# Editing a nanobody against an NADH-dependent flavin reductase

Target, an NADH-dependent flavin reductase from Actinomycetes: MIELPAQEVGPDQLRAAFGCFPSGVTAVCAMVDGEPTGMAASSFTSVSMDPALVSICIQNSSRTWRQLRSLLRLGVSVLASGQDPDCRNLARPAGDRFQDVPWGQNADGSVFIEGAAAWLNCGIHTVVPAGDHAIVLLRVHELWCDAAVEPLVFHGSKFRTLAIA

Starting nanobody, numbered sequentially along the chain: QVQLVESGGGLVQAGGSLRLSCAASGFTGRILYAHWYRQAPGKEREWVAAINIIRGSTHYADSVKGRFTISRDNAKNTVYLQMNSLKPEDTAVYYCNVLAFTTDHRIEEYWGQGTQVTVSA

Predicted structure:
């Protein structure tokens, strides 16, 4: 039975509807004051080929984003199947989020997660206010990818893998 | 200090085979990705093959698919390029490129000096 939310759109209904859309999982990371800092994001989208742009949506209240948003370069890792523990570690509210995460940094301070399907070395292009979030457009300066690596998928509030149709 | 040493190049007749090696030394971390590139005289360097050391996946340029095989020996920190059914147009200097993860959490790229492959008609 489908309920139509014609006149009232509440948070629970929105979360249910948004959860129907499967997404990849990314980690957005960089060095801050000599320590790795980062966050998981499932709102990653490709945007433009020329210039090379991708986007992520970030809550305005994100403390991690406040640390990252002034940096020249951010490392974006497209997480692979089996990297859900890395995603969970990055979401921990306290402690060393990177202790059990295999990470490395470039000379520019961008940070990447080992084993990911892709690494995108990005700079902030534009930040667009969007309600309680911002759409952050990132310019891709360098990349590496391995299309044979299976992605980590998020759907129905669960981490999933792809199956051959 | 990290060094990549390519070997196995040489002169071979068309239809022949060569096996290139790329050995990493002075290295305290882990190789993540390895590539072979080549550069013929008067041409731009072109990508030939890649291997994801961690996951084992391989990728090839269309011009070498079915003839070349990239592989690894993780115990020796060595990457190989088996080149079969060689053609004169495969003549080039072949370069090893490695993306590596150091023990102090740095991602570094290394290039070898190159090894000459010459395929005679």
């Amino acid at each position: 039975m489908i309920e139509l939310p014609a006149q009232e759109v509440g948070p629970d209904q929105l979360r249910a509807a948004f959860g129907c859309f499967p997404s990849g999982v990314t980690a957005v990371c960089a060095m801050v004051d000599g320590e790795p800092t980062g966050m998981a994001a499932s709102s990653f989208t490709s945007v433009s080929m020329d210039p090379a742009l991708v986007s992520i949506c970030i809550q305005n209240s994100s403390r991690t984003w406040r640390q990252l948003r002034s940096l020249l370069r951010l490392g974006v890792s497209v997480l692979a199947s089996g990297q859900d523990p890395d995603c969970r570690n990055l979401a921990r509210p306290a402690g060393d989020r990177f202790q059990d995460v295999p990470w490395g940094q470039n000379a520019d301070g961008s940070v990447f997660i080992e084993g990911a399907a892709a690494w995108l070395n990005c700079g902030i292009h534009t930040v667009v206010p969007a309600g309680d979030h911002a759409i952050v457009l990132l310019r891709v300066h360098e990349l590496w990818c391995d299309a044979a690596v299976e992605p980590l998928v998020f759907h129905g509030s669960k981490f999933r893998t792809l199956a051959i149709a | 200090q990290v060094q990549l040493v390519e070997s196995g190049g040489g002169l071979v007749q068309a239809g022949g085979s060569l096996r290139l090696s790329c050995a990493a030394s002075g290295f305290t971390g882990r190789i993540l990705y390895a590539h072979w590139y080549r550069q013929a005289p008067g041409k731009e360097r072109e990508w030939v093959a890649a291997i994801n050391i961690i996951r084992g996946s391989t990728h090839y340029a269309d011009s070498v698919k079915g003839r070349f095989t990239i592989s690894r020996d993780n115990a020796k920190n060595t990457v190989y390029l088996q080149m079969n059914s060689l053609k004169p147009e495969d003549t080039a200097v072949y370069y090893c490129n490695v993306l590596a993860f150091t023990t102090d959490h740095r991602i570094e790229e290394y290039w070898g000096q190159g090894t000459q492959v010459t395929v005679s008609a």

All structures and binding outcomes here were computed, with no experimental measurements behind them.

## Arg30Pro

Arg30, in the binder's CDR1, formed a salt bridge with the target's Glu114. Modeling suggested that proline loosened binding relative to the starting design, which remained the running best. No reliable pose emerged, perhaps because proline removed the charge and constrained the loop.

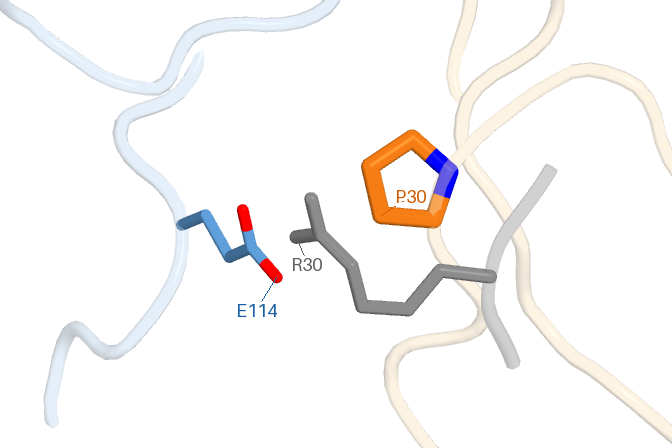
Arg30Pro overlaid on the earlier pose near Glu114, with the old side chain gray, the new one orange and target residues blue. Dashes in these pictures mark polar contacts in a single prediction; a bond that most other predictions lack is treated as absent in the text.

## Arg30Lys + Ile107His

This mutant replaced both Arg30 and CDR3's Ile107, which lay against the target's Gly104, Gln105, Phe112 and Trp119 and shared a backbone hydrogen bond with Gln105. Its predicted affinity came out behind the running best, with an uncertain pose. Polar histidine may have suited that aromatic patch poorly, though lysine could also have been responsible.

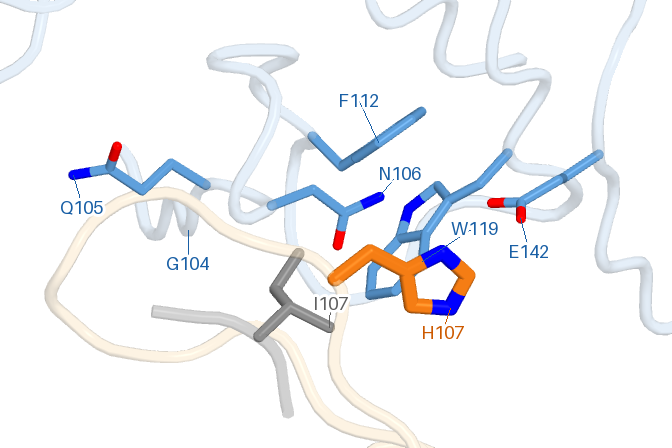
Ile107His overlaid on the earlier pose near target Gln105, Phe112 and Trp119.

## Asn52Asp

Asn52, in CDR2, hydrogen-bonded to the target's Asp146. With aspartate there, affinity was expected to decrease. The binder could not be placed confidently, plausibly because the two carboxylates repelled each other.

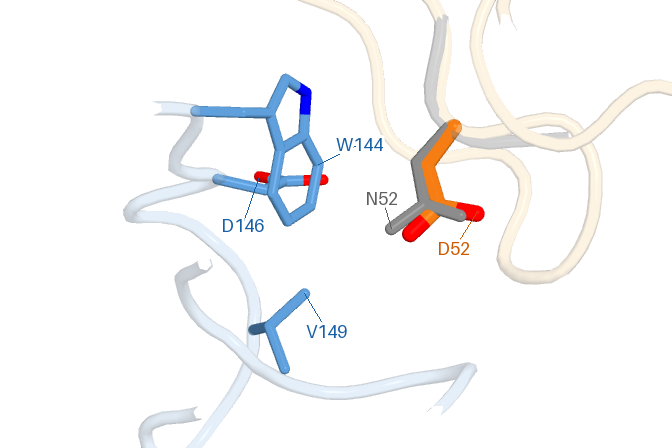
Asn52Asp overlaid on the earlier pose near target Asp146.

## Leu32Tyr

Leu32, in CDR1, rested against the target's Glu114 and Trp119. Tyrosine seemed to enhance predicted affinity greatly, and this mutant became the running best. Tyr32 kept both contacts, reached target Gly115 and Trp144, and hydrogen-bonded to the Ala116 backbone. Its larger ring probably filled the site better while its hydroxyl found a polar partner.

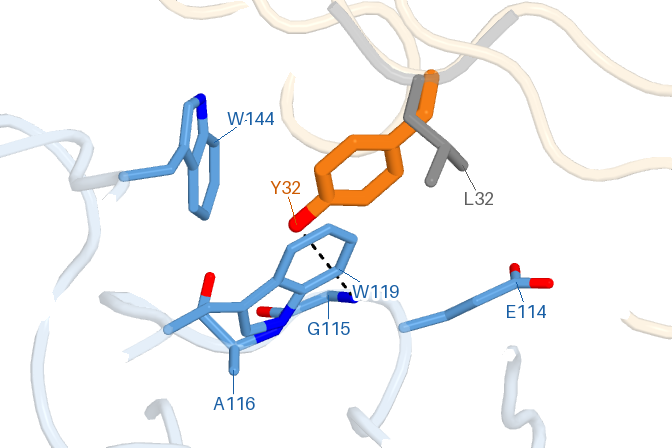
Leu32Tyr with target Glu114, Gly115, Ala116, Trp119 and Trp144.

## Tyr32Phe + Tyr33Ser + Asn52Ser

These edits replaced the new Tyr32, its neighbor Tyr33, which touched target Trp144 and Asp146, and Asp146's partner Asn52. The mutant's modeled grip was looser than the running best's. Phe32 retained only the tryptophan contacts, Ser33 hydrogen-bonded to Trp144, and Ser52 merely grazed Asp146. Any of the lost contacts could have contributed.

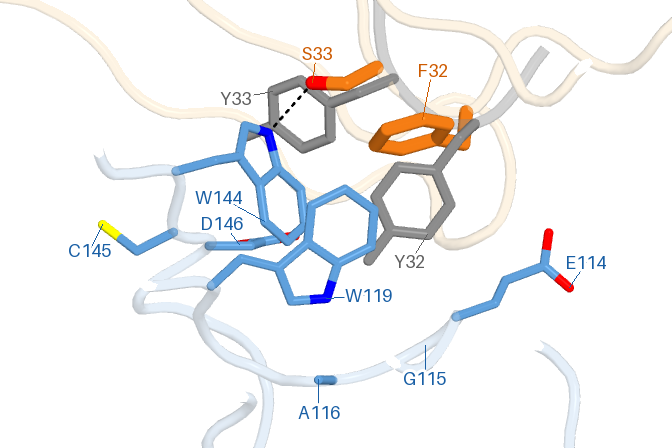
Tyr32Phe and Tyr33Ser near target Ala116, Trp119, Trp144 and Asp146.

## Asn52Ser + Ile54Lys

Within CDR2, Asn52 held target Asp146, while Ile54 only brushed Glu114 and Gly115. There was reason to expect weaker binding from this pair of edits. Neither new residue kept a steady contact, and the shorter serine may have fallen short of Asp146.

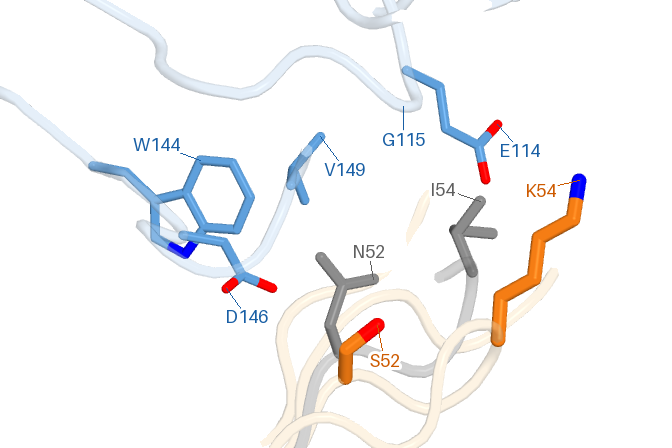
Asn52Ser and Ile54Lys near target Glu114, Gly115 and Asp146.

## Ile54Lys

Here only the lightly engaged Ile54 changed. The modeled complex suggested essentially unchanged binding, so the running best stood. Lys54 settled against target Glu114 and Gly115 without forming a salt bridge. This pointed to Asn52Ser as the likely cost in the preceding mutant.

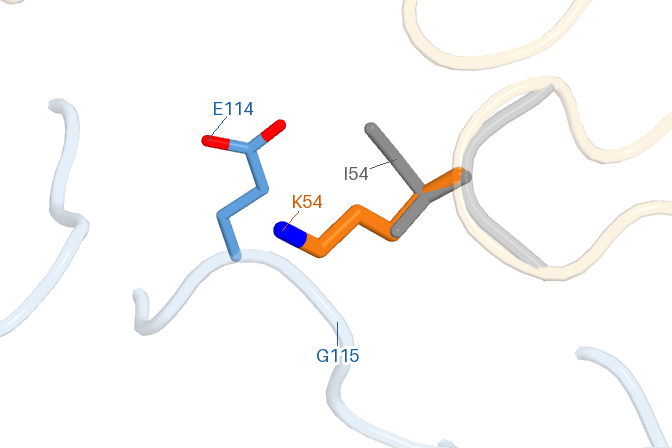
Ile54Lys beside target Glu114 and Gly115.

## Asn52Arg + Ile54Leu + Arg55Asn

Alongside Asn52 and Ile54, this mutant replaced Arg55, which hydrogen-bonded to the target's Gly115 backbone and leaned on Val149. Its computed affinity came out far behind, without a dependable pose. Arginine at 52 may have crowded the site despite complementing Asp146's charge, but the edits could not be separated.

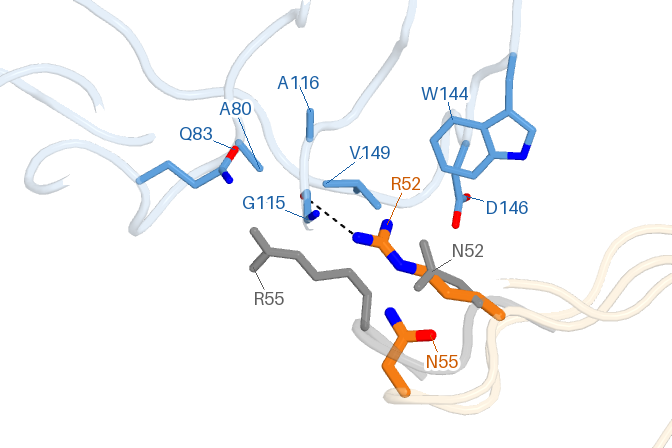
Asn52Arg and Arg55Asn near target Gly115, Asp146 and Val149.

## Asn52Ser + Ile54Lys + Arg55Gly

The same CDR2 positions, facing target Asp146, Glu114, Gly115 and Val149, received different residues. Affinity was predicted to increase, and all three edits entered the running best. Ser52 and the Gly55 backbone both hydrogen-bonded to Asp146, which binder His59 released, while Lys54 took over the Val149 contact.

Only Arg55Gly distinguished this mutant from the unfavorable Asn52Ser + Ile54Lys pair. In that background, glycine probably supplied the room or flexibility for the loop to close around Asp146.

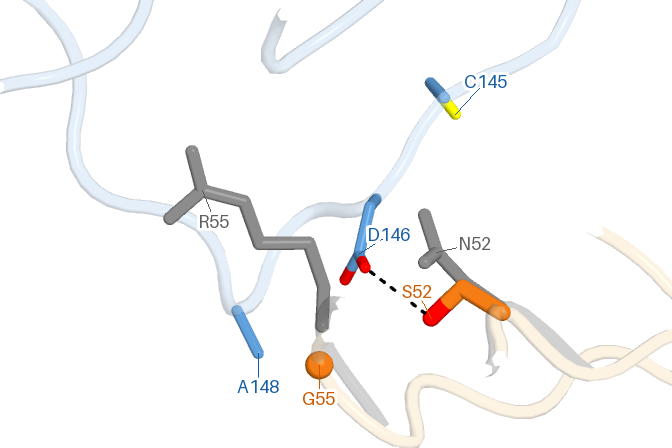
Arg55Gly and Asn52Ser near target Cys145, Asp146 and Ala148, with the old binder overlaid on the new pose.

## Leu99Val

Leu99, in CDR3, sat against the target's Trp119 and Trp144. Valine seemed to diminish predicted affinity sharply. Val99 scarcely reached Trp144, and binder Lys54 lost its contact with Val149. The position apparently needed a longer side chain.

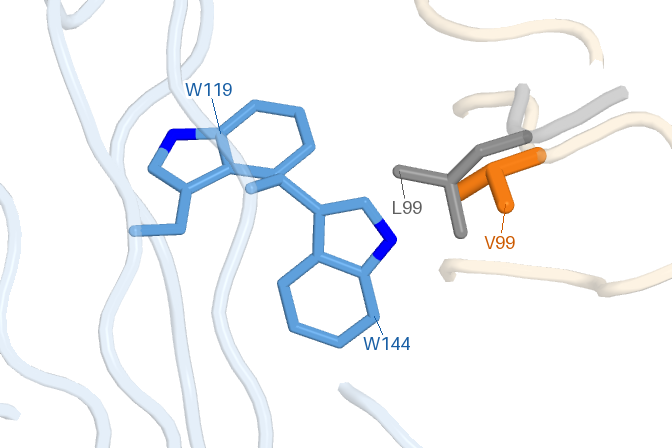
Leu99Val near target Trp119 and Trp144.

## Leu99Arg + Glu109Asn

Leu99 was edited again, together with CDR3's Glu109, which only skimmed target Trp144. The modeled grip was tighter than before, making this the running best. Arg99 lay against Trp144 and hydrogen-bonded to target Asn106, while Asn109 made no lasting contact. Binder Tyr33 also gained a hydrogen bond to the Cys145 backbone. Arginine's reach and polar tip offered a plausible explanation, although removing Glu109's charge may also have helped.

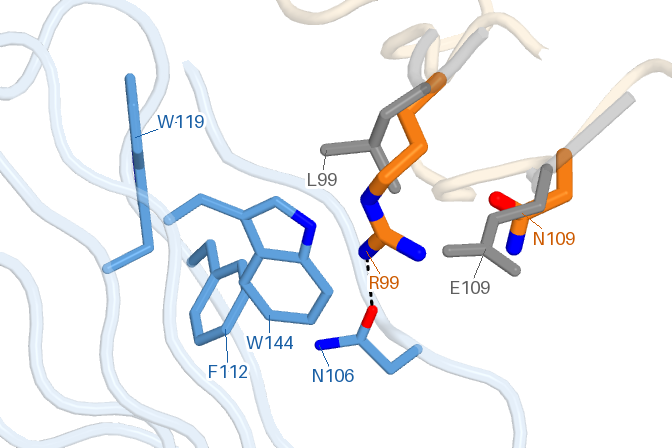
Leu99Arg and Glu109Asn near target Asn106, Phe112, Trp119 and Trp144.

## Tyr33Ser + Gly55Tyr + Ser57Leu

Tyr33 contacted target Trp144 and Cys145, Gly55 bonded to Asp146, and CDR2's Ser57 hydrogen-bonded to Asp146 and the Ala147 and Ala148 backbones. There was reason to expect much weaker binding from these replacements. Ser33 hardly met Trp144, while Tyr55 and Leu57 pressed against the target loop without hydrogen bonds. Bulk apparently could not substitute for those polar contacts.

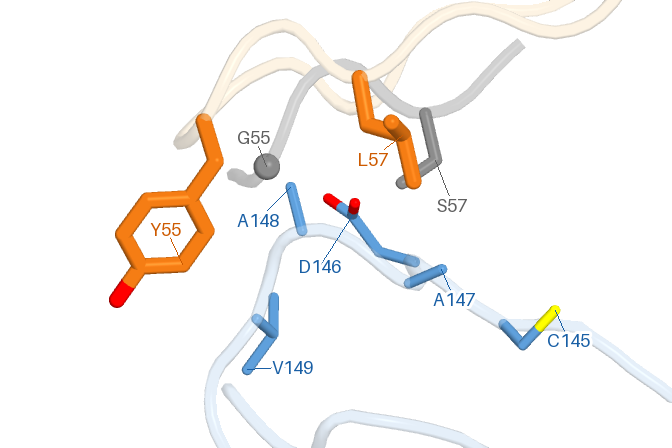
Ser57Leu and Gly55Tyr beside the target stretch from Cys145 to Val149.

## Ser52Asp + Gly55Ala + Ser57Asn

All three original residues hydrogen-bonded to target Asp146. Modeling suggested that the edits loosened binding substantially, and it gave no trustworthy pose. Charge repulsion at 52 was again plausible, as was crowding at 55 and 57.

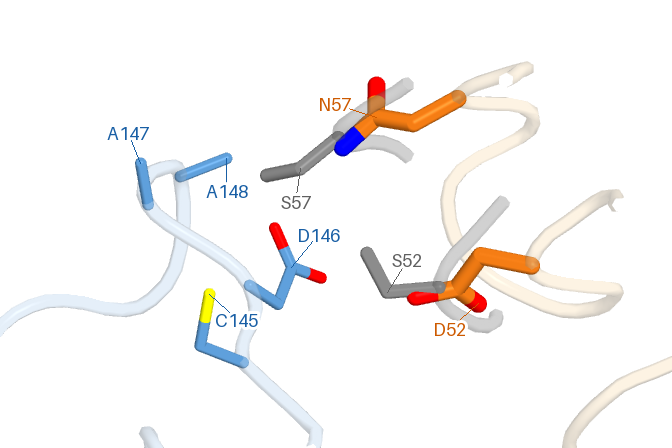
Ser57Asn and Ser52Asp near target Cys145, Asp146, Ala147 and Ala148.

## Tyr32Thr + Ser57Arg

By now Tyr32 rested only on target Trp119, while Ser57 held Asp146, Ala147 and Ala148. This mutant's predicted affinity came out far behind, and its placement was unresolved. Losing the ring, forcing arginine into serine's space, or both could have been responsible.

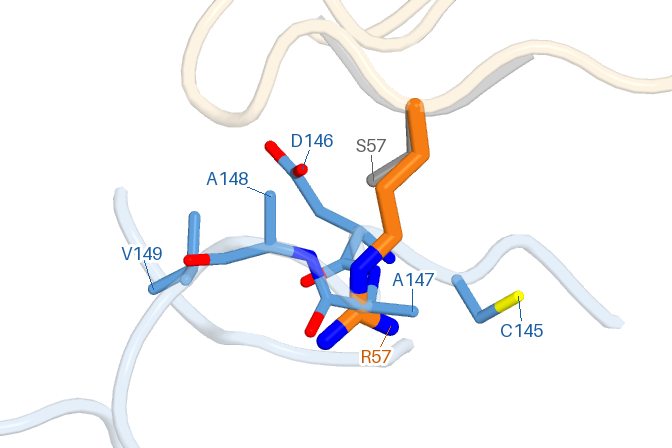
Ser57Arg overlaid on the earlier pose near target Asp146, Ala147 and Ala148.

## Tyr33Phe

Tyr33 lay against target Trp144 and Cys145 and hydrogen-bonded to the latter's backbone. With phenylalanine, affinity was expected to drop steeply. Phe33 kept the packing and added Trp119, but the hydrogen bond vanished, as did those from binder Lys54 to Gly115 and Ser57 to Ala148. The hydroxyl probably helped position the wider interface.

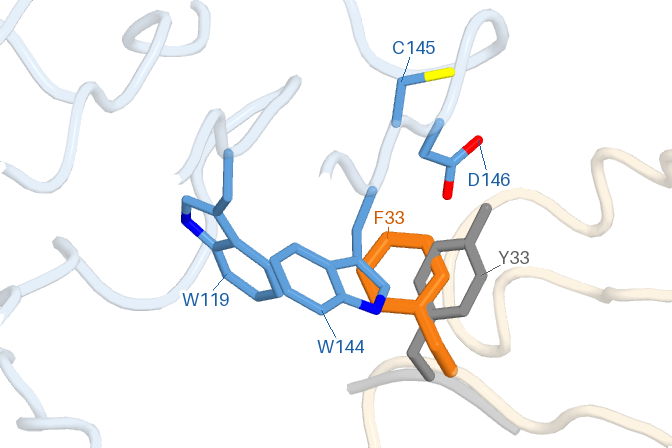
Tyr33Phe with target Trp119, Trp144, Cys145 and Asp146.

## The final design

The best design overall carried Leu32Tyr + Asn52Ser + Ile54Lys + Arg55Gly + Leu99Arg + Glu109Asn. It was predicted to bind far better than the start, with a confidently modeled interface.

Final sequence: QVQLVESGGGLVQAGGSLRLSCAASGFTGRIYYAHWYRQAPGKEREWVAAISIKGGSTHYADSVKGRFTISRDNAKNTVYLQMNSLKPEDTAVYYCNVRAFTTDHRIENYWGQGTQVTVSA

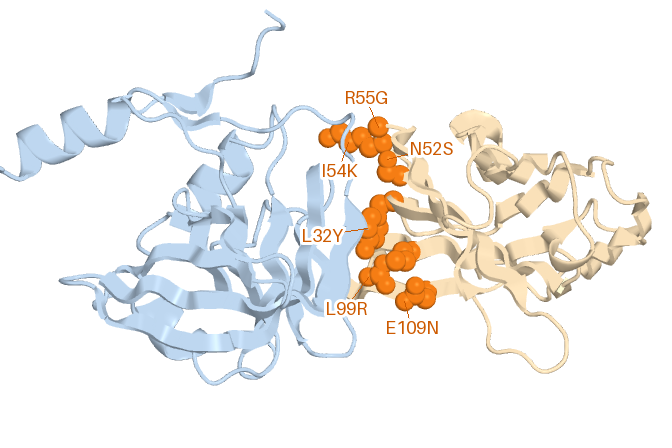
The final complex, with the target pale blue, the binder pale orange and side chains differing from the start as orange spheres.

## What the target wants from a binder

The predictions favored tyrosines at binder positions 32 and 33 against the target's Trp119 and Trp144, with the hydroxyl at 33 reaching the Cys145 backbone. Position 99 suited a long side chain, with arginine contacting both Trp144 and Asn106. Around target Asp146, they favored small hydrogen-bonding residues: serines at 52 and 57 with glycine at 55, while binder Lys54 reached Gly115 and Val149.

Binder Arg30 kept its salt bridge to Glu114. Binder Phe101, His105 and Ile107 covered the target surface around Trp103, Gln105 and Phe112, the last two pairing with Gln105's backbone, although none was varied alone.

The predictions disfavored proline at 30, phenylalanine at 33, aspartate at 52 and valine at 99. Bulky residues at 52, 55 and 57 of the binder also looked risky, though those edits were only tried in combination.